# Side-chain swaps in a nanobody against ribosomal protein uL23

The target was bacterial large ribosomal subunit protein uL23: MNKRYSEIIHKPIVTEKSAQMTMNGQYTFEVSKDANKVEIKAAIEQLIKELYPNNKSEVISVNTSATRGRFSRRKRHGRMPKDGKKAIVTIGGDPLELFEA

The starting binder was a nanobody of 119 residues: QVQLVESGGGVVQPGRSLRLSCAASGFTFSNYYDGWYRQAPGKQRELVAYINSDGSTIRYADSVKGRFTISRDNSKNTMYLQMNSLKPEDTAVYYCARLTSVDDPRFYWGQGTQVTVSS

The predicted pose of the binder on its target:
Amino acid sequence: MNKRYSEIIHKPIVTEKSAQMTMNGQYTFEVSKDANKVEIKAAIEQLIKELYPNNKSEVISVNTSATRGRFSRRKRHGRMPKDGKKAIVTIGGDPLELFEA
Amino acid sequence: QVQLVESGGGVVQPGRSLRLSCAASGFTFSNYYDGWYRQAPGKQRELVAYINSDGSTIRYADSVKGRFTISRDNSKNTMYLQMNSLKPEDTAVYYCARLTSVDDPRFYWGQGTQVTVSS
């Protein structure tokens, strides 16, 4: 991997819905807006190896979408630059303990 | 400190029933999800069922629908899994888990209880 995973995976997104999704092996992350699904998958695989080396976990799929964290009043119609990106990562096997020290 | 303790595992013949219990203690959160997971030898751990803290949300894995029932008794801080029509493929170590659903969600796990379905 040419990048460290922390350059691609910024932080877990924690909401009531995203917490419930972890019961089903789905994890939501804020990711670099320039990262594609292949880069995100590789970054999560590296994260699992480094932070959860004894987990029997595998990345099954990655789904991405744009996030909006600020007002923008320049354009209300047409194409606008994305403010950010989130990824929903489906992981089979052992759950990730995202907040364990 | 927080603790989850499973009980009710054992060896039974196919077609029979078992009831697993998971007693929780030491938790202070009012919103959480409790679940049963299982792991057979050589396989990945998988979700069996989960239930939220007031029982309004319940989900089952497809492989156990219609045979297993998850429930809770909040006066005893205990979650149950009623396992009917047991099959050899249900053989696994069963773990109860709690996911706290506040700003810092975390899984807490029990030690596991063995369920063996064999003739």

The site combined a target helix, carrying A19, Q20, T22, M23 and N24, with loops around V14 and from G93 to E100. The nanobody covered it with its three binding loops (CDRs) and some framework residues. Numbering runs sequentially along each chain.

Nothing here was measured: every structure and outcome is a computed prediction.

## G35P, D104P and R106G

Binder G35 in CDR1 grazed target M23, while D104 and R106 in CDR3 brushed target F99 and E100, respectively. Predicted binding showed a large loss relative to the start, which remained the working design. The variant could not be placed reliably, perhaps because the prolines restricted its backbone.

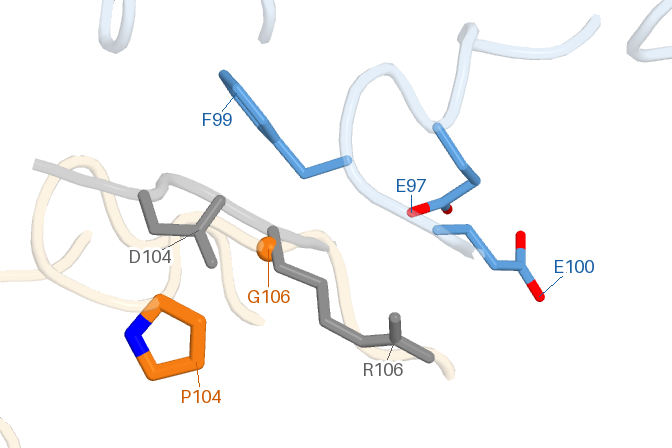
R106G and D104P overlaid on the earlier pose, with old side chains gray, new ones orange and target E97, F99 and E100 blue. Dashes in these pictures mark polar contacts in a single prediction; the text counts only contacts that most of the models share.

## G35L, D104E and F107R

Binder G35 and D104 made only glancing contacts, whereas F107 in CDR3 rested against target T22 and M23. These swaps sharply decreased predicted affinity. No dependable binding position emerged. Leucine may have crowded M23, or arginine may have brought charge onto a largely nonpolar patch.

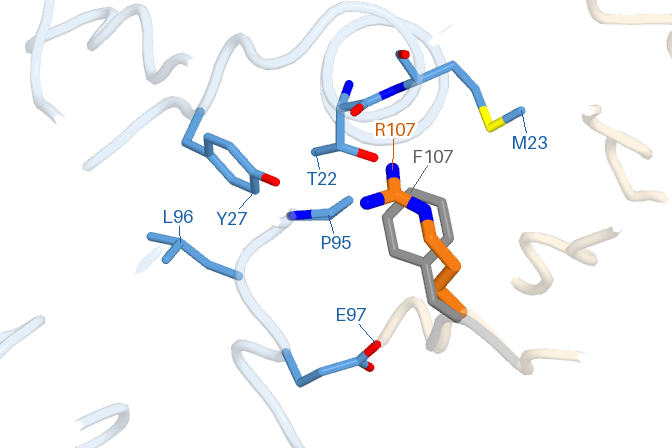
F107R overlaid on the earlier pose, near target T22, M23 and P95.

## R59K, L99I and D103K

Binder R59 in CDR2 hydrogen-bonded to target N24. In CDR3, L99 lay against target A19 and M23, and D103 had no steady partner. Against the working design, the variant was predicted to bind far more weakly. Its placement was uncertain, so contacts could not explain the loss.

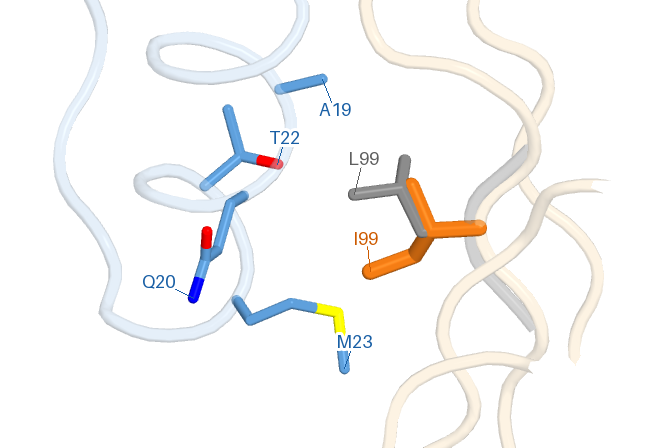
L99I overlaid on the earlier pose, near target A19, T22 and M23.

## S101Y, V102S and D104S

In the binder's CDR3, S101 had no lasting contact, V102 grazed target V14, and D104 brushed target F99. In the prediction, these swaps seemed to help greatly, and the variant became the working design.

Y101 lay across target V14, T15, E16 and A19, and S104 settled against target F99. Binder Y33 traded its hydrogen bond to target Q20 for contact with E16 and A19, binder L99 reached target T22, and binder P105 left target V14. The new ring plausibly covered unused surface, though no swap was tested alone.

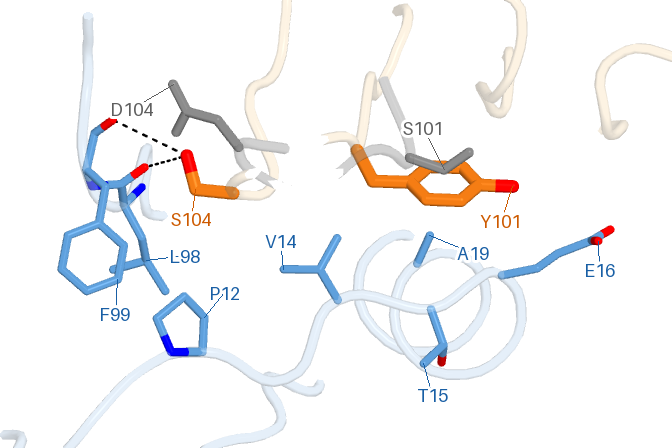
S101Y and D104S near target V14, E16, A19 and F99, with the old binder overlaid on the new pose.

## Y33H, Y50R and D103E

Binder Y33 in CDR1 covered target E16, A19, Q20 and M23. Y50 in CDR2 touched target M23 and hydrogen-bonded to Q20 and N24, while binder D103 now grazed target V14. The computed result was a large loss of binding. No reliable arrangement appeared, possibly because both tyrosines had supported the fit against the helix.

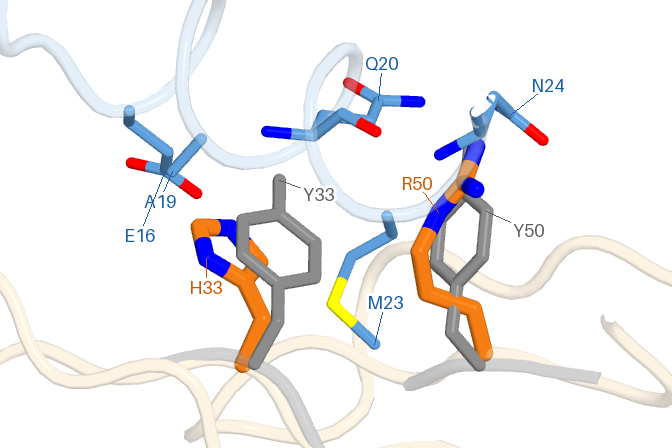
Y33H and Y50R overlaid on the earlier pose, near target Q20, M23 and N24.

## S30D, Y33V and D34E

Within CDR1, S30 had no steady contact, Y33 covered the target helix, and D34 brushed target M23. The swaps decreased predicted affinity.

V33 kept target A19, Q20 and M23 but lost E16. Binder Y50 lost its hydrogen bonds and S104 its hold on target F99, which apparently outweighed new contacts from binder L47 and T57.

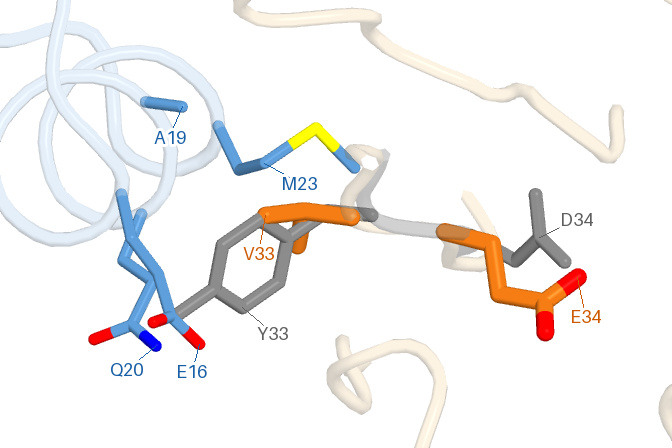
Y33V and D34E beside target E16, A19, Q20 and M23.

## Y33R, G35E and D103S

Binder Y33 and G35 both bordered target M23, and binder D103 skimmed target V14. Compared with the working design, this variant was modelled as a far weaker binder. It had no trustworthy placement. Burying charges beside a methionine may have been too costly.

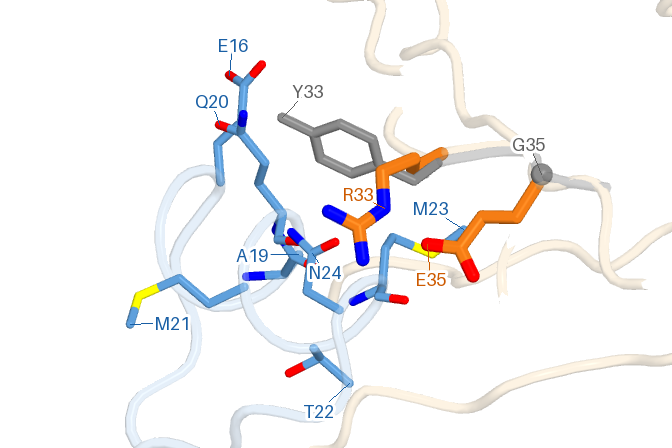
Y33R and G35E overlaid on the earlier pose, near target A19, Q20 and M23.

## Y33N, Y101R and S104M

Binder Y33 and Y101 shared target E16 and A19, while binder S104 met target F99. The changes seemed to hurt predicted binding badly. The complex was left uncertain, but removing both rings probably sacrificed broad packing surfaces.

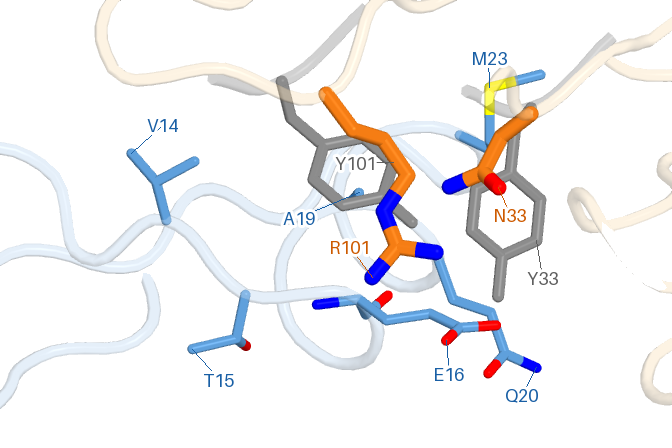
Y101R and Y33N overlaid on the earlier pose, near target V14, E16, A19 and M23.

## Y33H, D103L and S104R

Binder Y33 sat on the helix, with D103 just reaching target V14 and S104 against target F99. Predicted binding fell far below that of the working design.

H33 retained target A19, Q20 and M23 and hydrogen-bonded to the E16 backbone, while L103 and R104 kept their predecessors' contacts. Binder Y50 lost its bond to target N24, and binder Y101 and P105 slipped off target V14 and P12. These shifts may explain only part of so large a drop.

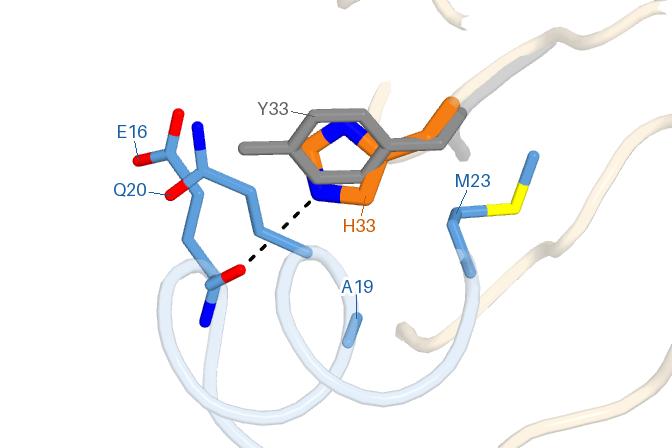
Y33H beside target E16, A19, Q20 and M23.

## Y33V, G35W and R59H

Binder Y33 covered the helix, where binder G35 grazed target M23 and binder R59 now only brushed target Q20. The swaps greatly decreased computed affinity. The binder's position was unreliable, perhaps because tryptophan needed room that the glycine site lacked.

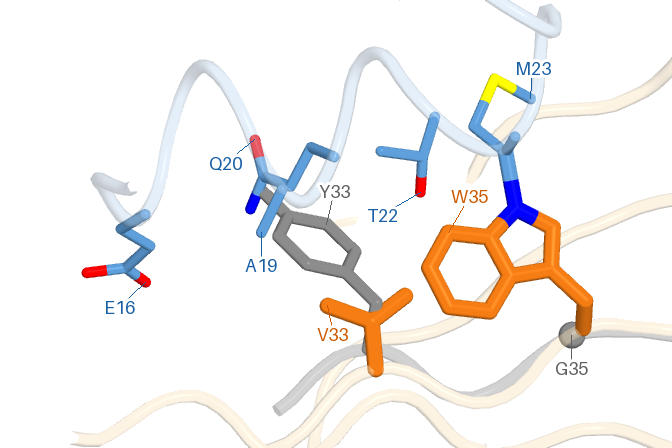
Y33V and G35W near target A19, T22 and M23.

## Y33T, G35N and Y101F

Binder Y33 and G35 flanked target M23, and binder Y101 spanned target V14 to E16 and A19. The variant was predicted to bind much more weakly than the working design. With no dependable complex, the loss of Y101's hydroxyl could not be separated from the CDR1 swaps.

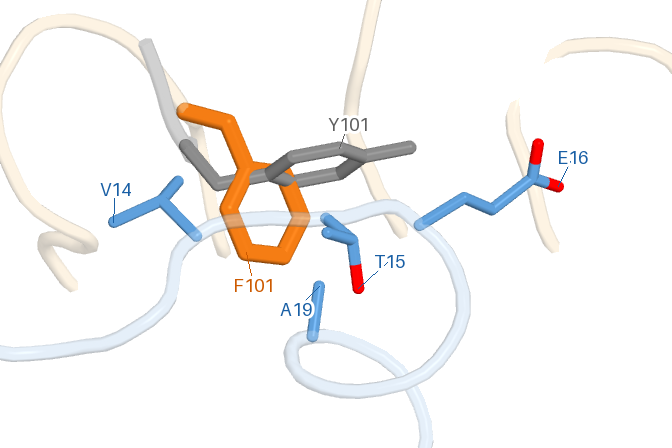
Y101F overlaid on the earlier pose, near target V14, T15, E16 and A19.

## D34E, Y101P and F107H

Binder D34 skimmed target M23, Y101 covered the stretch around target E16, and F107 bridged target T22, M23 and P95. The swaps seemed to do heavy damage to modelled binding. No convincing fit emerged. Proline may have distorted CDR3, while histidine offered a more polar ring than phenylalanine.

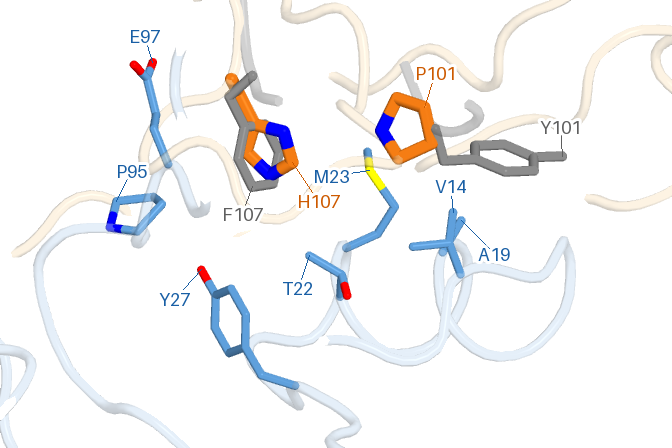
Y101P and F107H overlaid on the earlier pose, near target V14, A19, T22 and P95.

## Y50E, R59N and D103V

Binder Y50 hydrogen-bonded to target Q20 and N24, while binder R59 and D103 made marginal contacts. The predicted result was a loss of binding relative to the working design.

Binder E50 still bonded to target Q20 and touched M23, but lost the N24 bond and the packing against Q20. Glutamate apparently replaced only part of what tyrosine supplied.

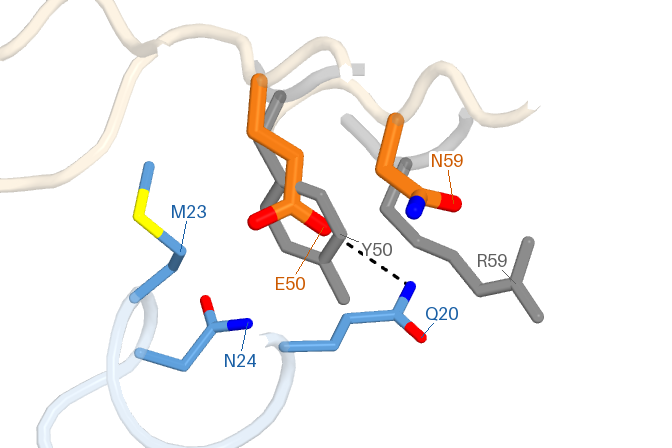
Y50E and R59N beside target Q20, M23 and N24.

## Y33I, D54L and P105L

Binder Y33 lay on the helix, D54 in CDR2 had no steady partner, and P105 in CDR3 touched target P12. These swaps increased predicted affinity and were carried into the working design.

L105 nestled among target V14, A19, T22 and L98, and its backbone hydrogen-bonded to that of L98. I33 kept target A19, Q20 and M23, while L54 made no lasting contact. Binder Y50 lost its hydrogen bonds, and Y101 left target V14. Leucine filling a mostly nonpolar hollow is a plausible reason for the gain, although its share was not isolated.

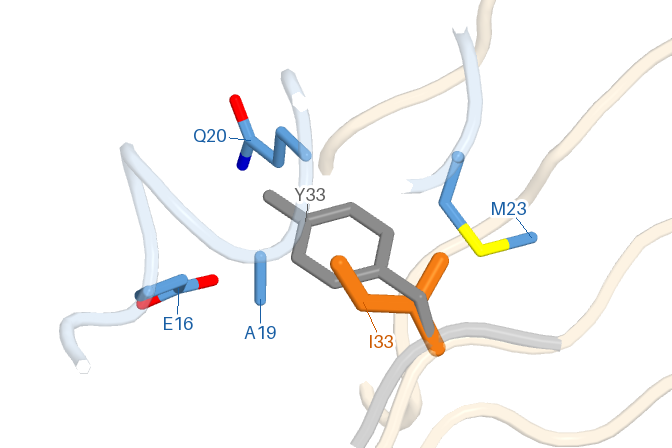
Y33I beside target E16, A19, Q20 and M23.

## I33Y, L99Q and L105E

Binder I33 and L99 both met target A19 and M23, and binder L105 sat between the helix and target V14 and L98. Against the new working design, the variant was expected to bind far more weakly. It could not be positioned reliably. Since tyrosine had served at 33 earlier, the polar replacements for the leucines were the likelier cause.

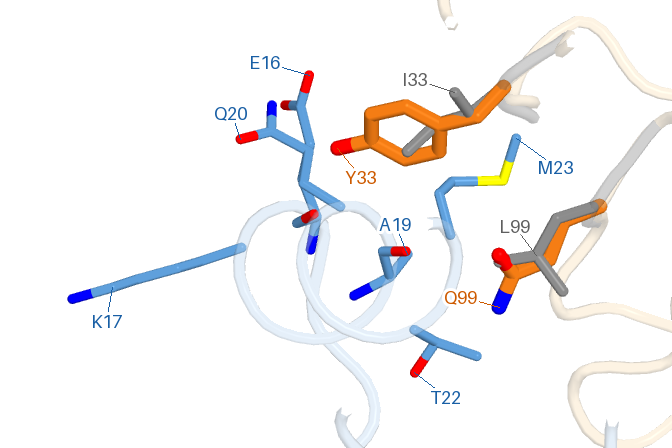
I33Y and L99Q overlaid on the earlier pose, near target A19, T22 and M23.

## I33V, R106E and F107L

Binder I33 touched the helix, R106 formed a salt bridge with target E97, and F107 leaned on target T22 and P95. The changes seemed to hurt predicted binding severely.

The nanobody adopted a different pose, with E106 pairing with target R4, L107 meeting target E50 and L51, and V33 grazing target L98. Repulsion from target E97 and the missing ring may have disfavored the original arrangement.

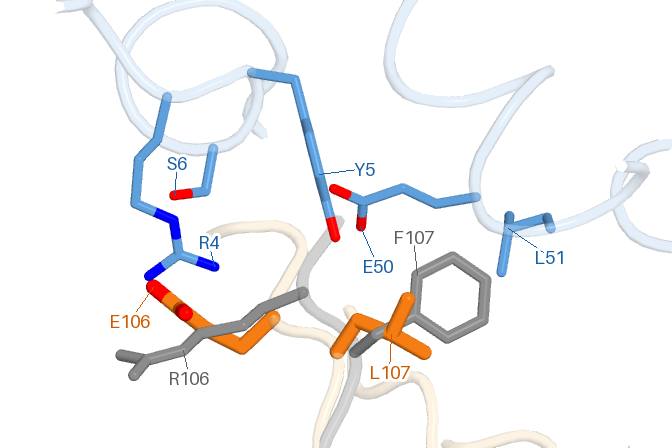
F107L and R106E near target R4, E50 and L51, with the old binder overlaid on the new pose.

## The final design and what uL23 favors

The best design carried Y33I, D54L, S101Y, V102S, D104S and P105L: QVQLVESGGGVVQPGRSLRLSCAASGFTFSNYIDGWYRQAPGKQRELVAYINSLGSTIRYADSVKGRFTISRDNSKNTMYLQMNSLKPEDTAVYYCARLTYSDSLRFYWGQGTQVTVSS

It was predicted to bind far better than the start, with moderate confidence in its modelled interface.

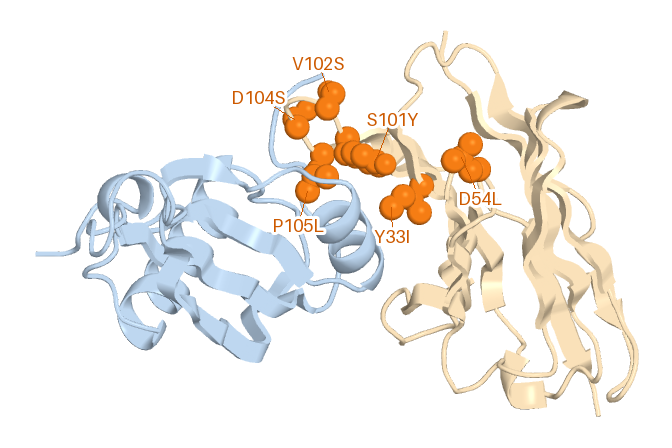
The final complex, with the target pale blue, the binder pale orange and side chains that differ from the start as orange spheres.

The predictions favored nonpolar cover for target A19, T22 and M23, supplied by binder I33, L99, L105 and F107, with L105 also reaching the neighboring loops. Binder tyrosines extended that cover: Y37 bonded to the target M23 backbone, Y50 met target Q20, and Y101 lay over target T15 and E16. At the edge, binder S104 touched target F99, binder W109 met target P95, and positively charged R106 paired with target E97.

The predictions disfavored variants that replaced binder G35, put strongly polar or charged residues at 33, 99 or 105, or gave up Y50, Y101 or F107. Because the swaps came in groups, these preferences remain inferences, but together they suggest preserving close nonpolar packing around the helix and keeping charge at the rim.